The target was a STAS/SEC14 domain-containing protein from an unclassified Thalassotalea.

Target sequence: MSTDDFHICSTSDVLLLTFDEDWALDGYKNRFGESLLEHAKEFNDKKWAVIDDISNWPIKIPEEMEMCNELATRCVEKGFRHCAVCGQEYAISKWMMNKVIPNKVEIAYFDSLSEAKNWLSSLGYNTNFQ

Starting nanobody (VHH), numbered sequentially along the chain: QVQLAETGGGLVQPGGARTLSCAASESISSFNALGWYRQAPGKPRELVAEIRRSGRIAYGDSLKGRFTISRDNAANTVNLQMNNLAPEDTALYYCNAVRFEDDDMKFYWGQGTQVTVSS

All structures were computed rather than measured, so every effect on binding is a prediction.

The first candidate paired F100→M with F107→L, which presumably made it inferior to the starting design at binding the target. In the binder's CDR3, F107 had rested against target I59, K60, I61, P62 and W95, whereas leucine reached only I61. Methionine at 100 kept target A91 but traded W95 for I92. Elsewhere, binder R52 gained a salt bridge to target E89, and binder Y37 lost its hydrogen bond to target E64. Stripping both aromatic rings from W95 may have been costly, though neither swap could be blamed alone.

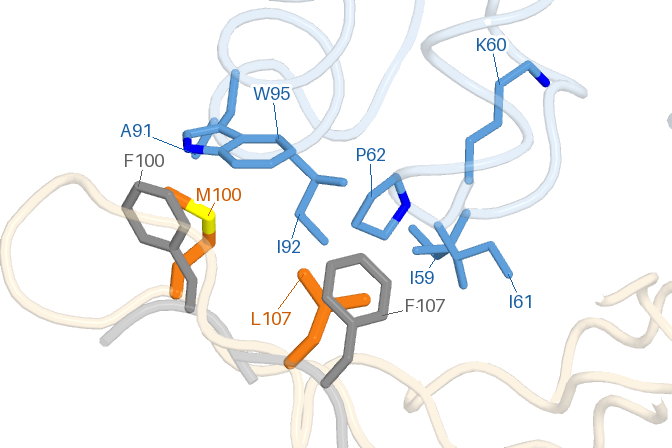
F100→M and F107→L near target I59, I61, A91, I92 and W95, with old side chains in gray, new ones in orange and target residues in blue. These views use one predicted model apiece and draw its polar contacts as dashes; the text follows the consensus of the predictions, so the two can differ.

F107→K, tried by itself, rendered the binder far less potent in the prediction than the incumbent, still the starting design. The candidate could not be placed reliably on the target, so the lysine's contacts were unknown. A flexible, charged side chain was probably a poor substitute for a ring lying among the largely nonpolar target residues I59, I61, P62 and W95.

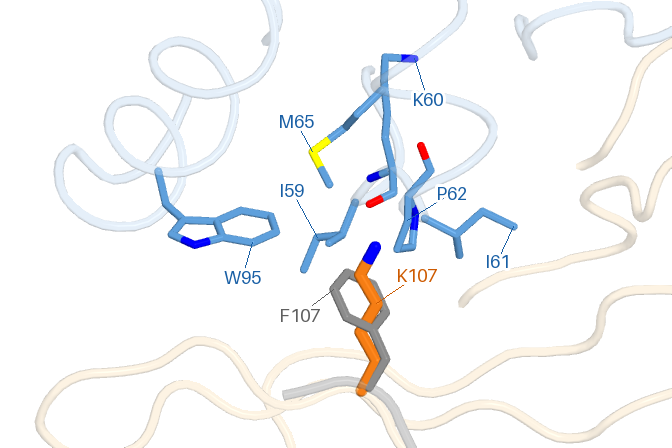
F107→K, with the variant laid onto the earlier design's pose, near target I59, I61, P62, M65 and W95.

The binder bearing N32→V and R56→N was predicted to engage the target about as tightly as the incumbent. In CDR1, N32 had only grazed target I59 and I92, and valine just grazed I59. In CDR2, R56 had made a salt bridge to target E21 and a hydrogen bond to target N56, while the shorter asparagine found no steady partner. The bond from binder Y37 to target E64 also disappeared. These polar links seemed dispensable, unless the swaps offset each other. Neither swap was kept.

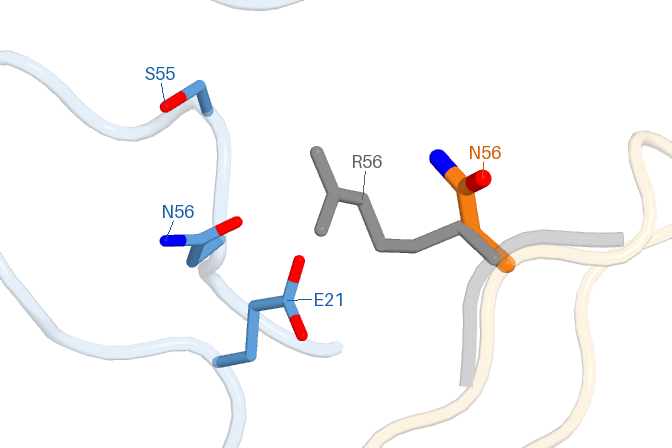
Binder R56→N beside target E21, S55 and N56.

Binding was modelled for R52→K, which neither helped nor hurt appreciably. This CDR2 arginine had lain against target I59 and formed hydrogen bonds to target Q88 and the backbone of W57. Lysine preserved only the backbone bond, suggesting that a long, positively charged donor reaching W57 was sufficient. The incumbent retained its arginine.

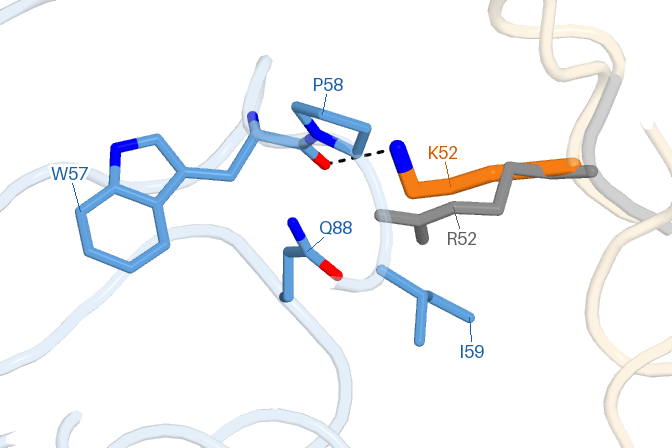
R52→K beside target W57, P58, I59 and Q88.

The M105→L candidate was expected to show stronger binding than the incumbent, and replaced it. Methionine at this CDR3 position had touched target I92 and W95, while leucine settled against W95 alone. Binder R56 gained a hydrogen bond to the backbone of target W57, and binder Y37 lost its bond to target E64. The contacts did not clearly explain the gain, although leucine, being less flexible, may have given up less freedom on meeting the indole ring.

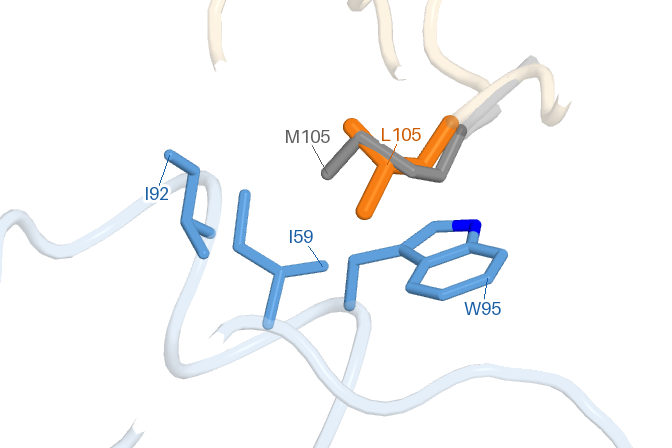
M105→L near target I59, I92 and W95.

For binding the target, A58→F presumably made the binder superior to the incumbent, and it was carried forward with L105. The small CDR2 alanine had only skimmed target E21, W23 and P58. Phenylalanine lay along N56, W57 and P58 of the target loop, probably filling unused space with a ring, a favorable partner for proline. Binder R56 exchanged its bond to target W57 for bonds to N56 and the S55 backbone, while packing against target I59 passed from binder V98 to E50.

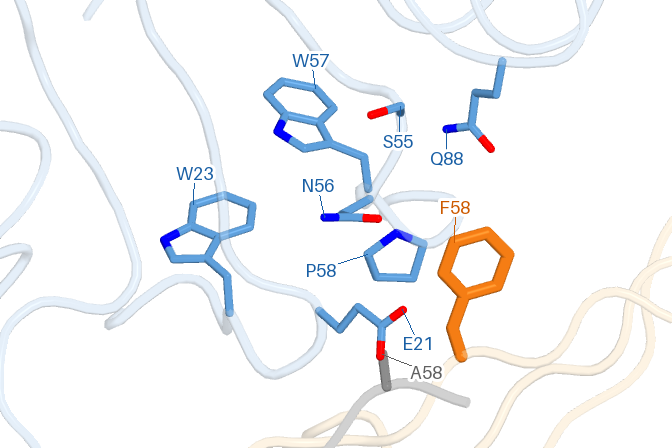
A58→F beside target E21, W23 and the stretch from S55 to P58.

Relative to the incumbent, E50→W left the binder far less potent in the model. The CDR2 glutamate had fitted against target P58 and I59 and accepted a hydrogen bond from the I59 backbone. Tryptophan met target I61 instead, and the binder adopted a different pose. The bulky indole could not accept that bond and probably did not fit the original arrangement.

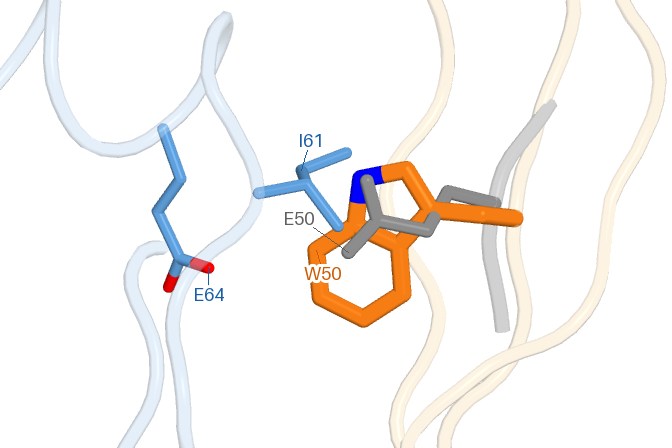
E50→W, with the old binder laid onto the new pose, near target I61 and E64.

A candidate carrying D104→Y and F107→L was computed to hold the target less tightly than the incumbent. In CDR3, D104 had formed a hydrogen bond with target W95, which tyrosine merely brushed. Leucine gave up the phenylalanine's close fit along target I59 to P62 and W95, retaining only glancing contact with P62 and W95. The effects could not be separated, but the result agreed with the earlier signs that binder position 107 preferred its ring.

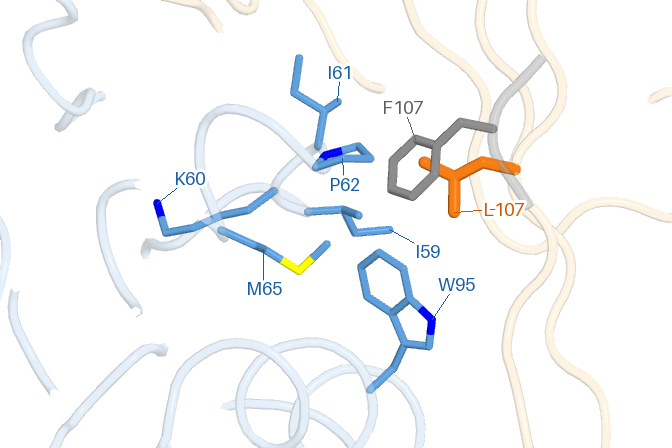
F107→L near target I59, K60, I61, P62, M65 and W95.

When V98→I was evaluated, predicted binding neither rose nor fell appreciably. The extra methyl group at this CDR3 position turned a marginal touch on target I59 into proper packing. There was apparently room for it but little to gain, perhaps because binder E50, R52 and F107 already contacted that residue. Valine stayed.

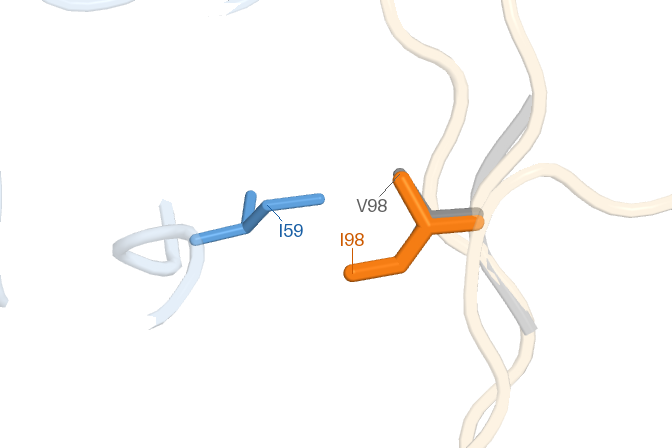
V98→I next to target I59.

The R52→G candidate was expected to bind far more weakly than the incumbent. Glycine made no lasting contact, whereas arginine had bonded to target Q88 and the W57 backbone, leaned on I59 and, in this comparison, formed a salt bridge with E89. Binder Y37 also lost a hydrogen bond to the target I59 backbone, and binder L47 came away from target P58. Binder D61 left the vicinity of target D5 and met D26. Since lysine had been tolerated, the damage likely came from having no side chain to secure the target loop, possibly compounded by a more flexible CDR2.

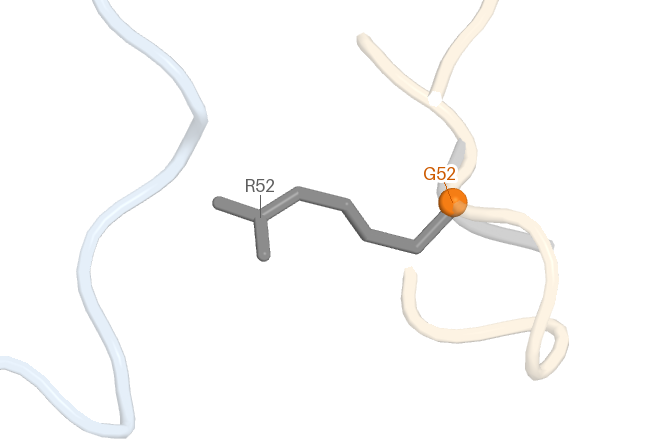
R52→G, with the old binder laid onto the new pose and no target residue close enough to be drawn.

Together, Y59→K and D102→G presumably made a better binder than the incumbent, and both were adopted. In CDR2, Y59 had made faint contact with target D22, and lysine was similarly tentative with E21, D22 and W23. Position 102 in CDR3 had no steady contact before or after. Hydrogen bonds from binder Y37 to the target I59 backbone and from binder D104 to target W95 were lost, so the contacts did not account for the gain. Adding a positive charge and removing a negative one may have suited the acidic target, but neither swap was tested alone.

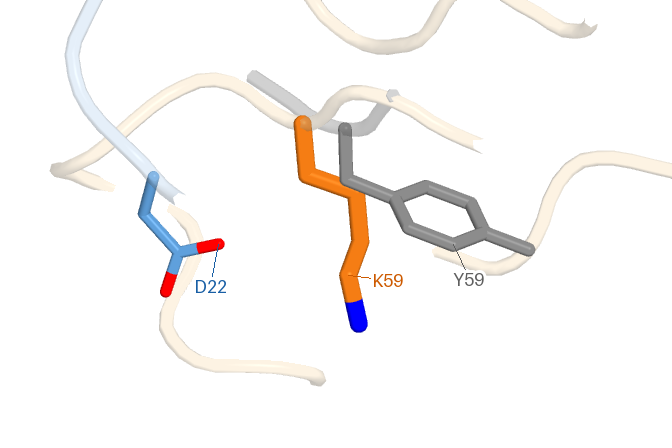
Y59→K near target D22.

F58→E was predicted to render the binder far less potent than the new incumbent. Where the ring had spanned target N56, W57 and P58, glutamate touched only P58. Binder E50 lost its packing against target P58, binder L105 shifted from target I59 to I92, and binder Y37 regained its backbone bond to target I59. Besides covering less of the loop, glutamate brought a negative charge into the neighborhood of target E21, which may have added repulsion.

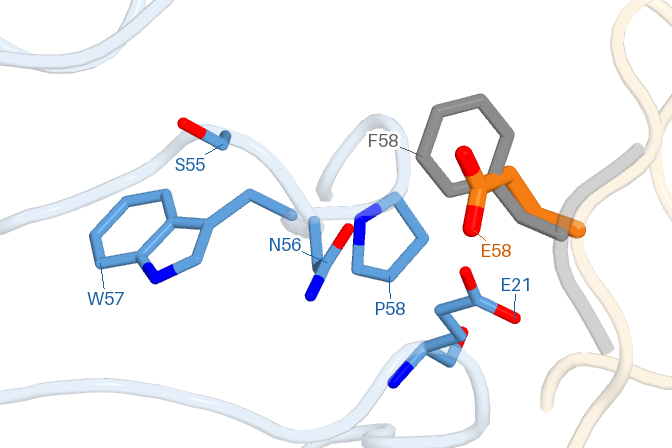
F58→E beside target E21, S55, N56, W57 and P58.

With R56→Y, the modelled binder engaged the target about as tightly as the incumbent. The arginine's hydrogen bonds to target N56 and the S55 backbone gave way to a tyrosine resting on target Q88. Binder R52 meanwhile released Q88 and formed a salt bridge with target E89. As with the earlier asparagine, binder position 56 appeared tolerant of quite different chemistry. The swap was not kept.

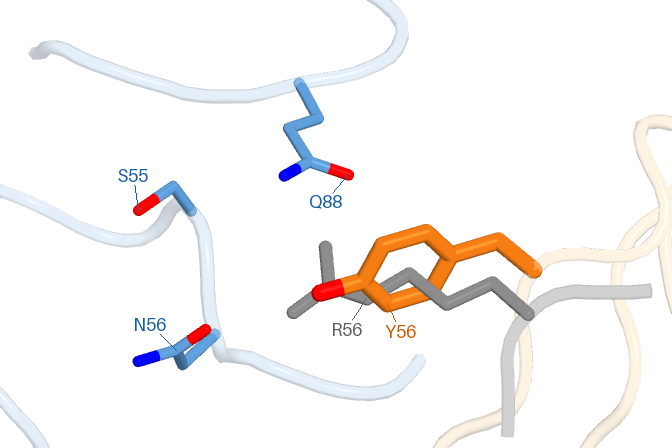
R56→Y beside target S55, N56 and Q88.

Binding was computed for F100→W, which made no clear difference. Both rings sat against target A91, I92 and W95, and binder D104 recovered its hydrogen bond to W95. Phenylalanine apparently covered this helical patch well enough already, and it remained in place.

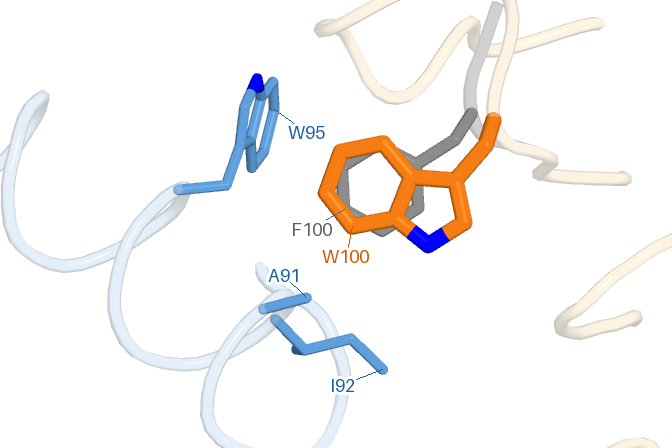
F100→W near target A91, I92 and W95.

The candidate combining F58→I and F107→Q was expected to show weaker binding than the incumbent. Isoleucine held target P58 but lost N56 and W57. Glutamine touched target I61 and formed a hydrogen bond to the K60 backbone, but left I59, P62 and W95. Target I59 gained a backbone bond from binder Y37 and contact with binder V98. These additions seemingly could not replace the broad faces of the rings, though each swap's share of the loss was unknown.

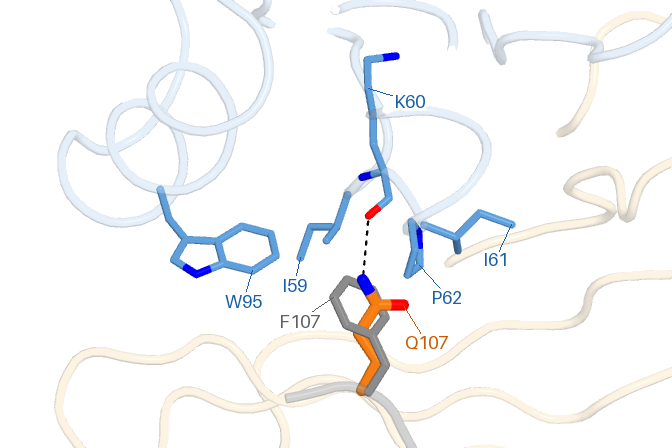
F107→Q near target I59, K60, I61, P62 and W95.

In terms of binding, F58→Y presumably left the binder on par with the incumbent. Tyrosine covered target N56, W57 and P58 just as phenylalanine had, and binder V98 closed up against target I59. The ring appeared to be what mattered, with the hydroxyl adding no evident benefit, so F58 stayed.

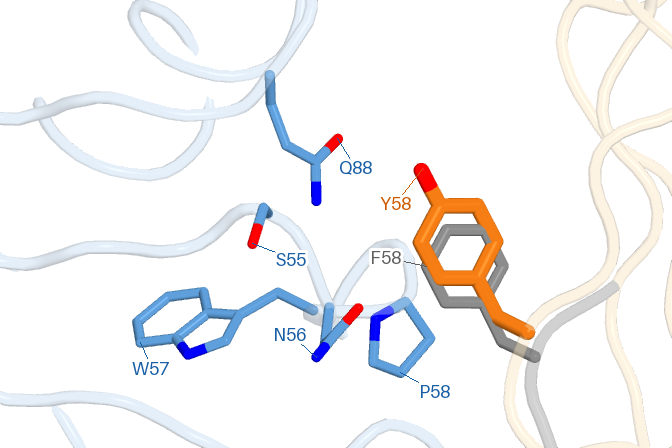
F58→Y beside target S55, N56, W57, P58 and Q88.

The best design overall carried A58→F, Y59→K, D102→G and M105→L. It was predicted to bind far better than the starting nanobody, and its interface was modelled with confidence.

Final sequence: QVQLAETGGGLVQPGGARTLSCAASESISSFNALGWYRQAPGKPRELVAEIRRSGRIFKGDSLKGRFTISRDNAANTVNLQMNNLAPEDTALYYCNAVRFEGDDLKFYWGQGTQVTVSS

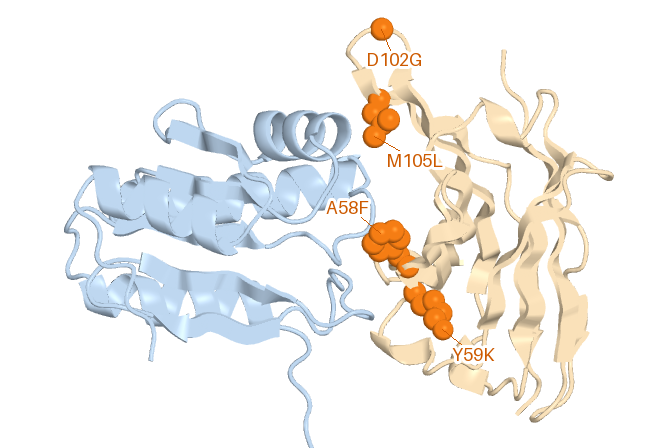
The whole final complex, with the target in pale blue, the binder in pale orange and the side chains that differ from the start as orange spheres.

The predictions favored a binder that covered the target stretch from N56 to P62 and the helical patch of A91, I92 and W95. In CDR2, that meant glutamate at 50 to meet the target I59 backbone, arginine or lysine at 52 to reach the target W57 backbone, and phenylalanine or tyrosine at 58 to lie along the loop. In CDR3, it meant phenylalanine at 107 bridging the loop and target W95, leucine in preference to methionine at 105, and phenylalanine or tryptophan at 100. Binder K59 and G102 were favored as a pair, possibly for their effect on charge, while positions 56 and 98 tolerated the swaps tried. The binder's framework also contributed, with Y37 and W109 on target I61, L47 on target P58 and R45 paired with target E63, but it was never varied.

The predictions argued most strongly against tryptophan at binder position 50, glycine at 52, and a charged residue in place of the ring at 58 or 107. Every candidate that gave up F107 was predicted to bind less well, alone or in combination.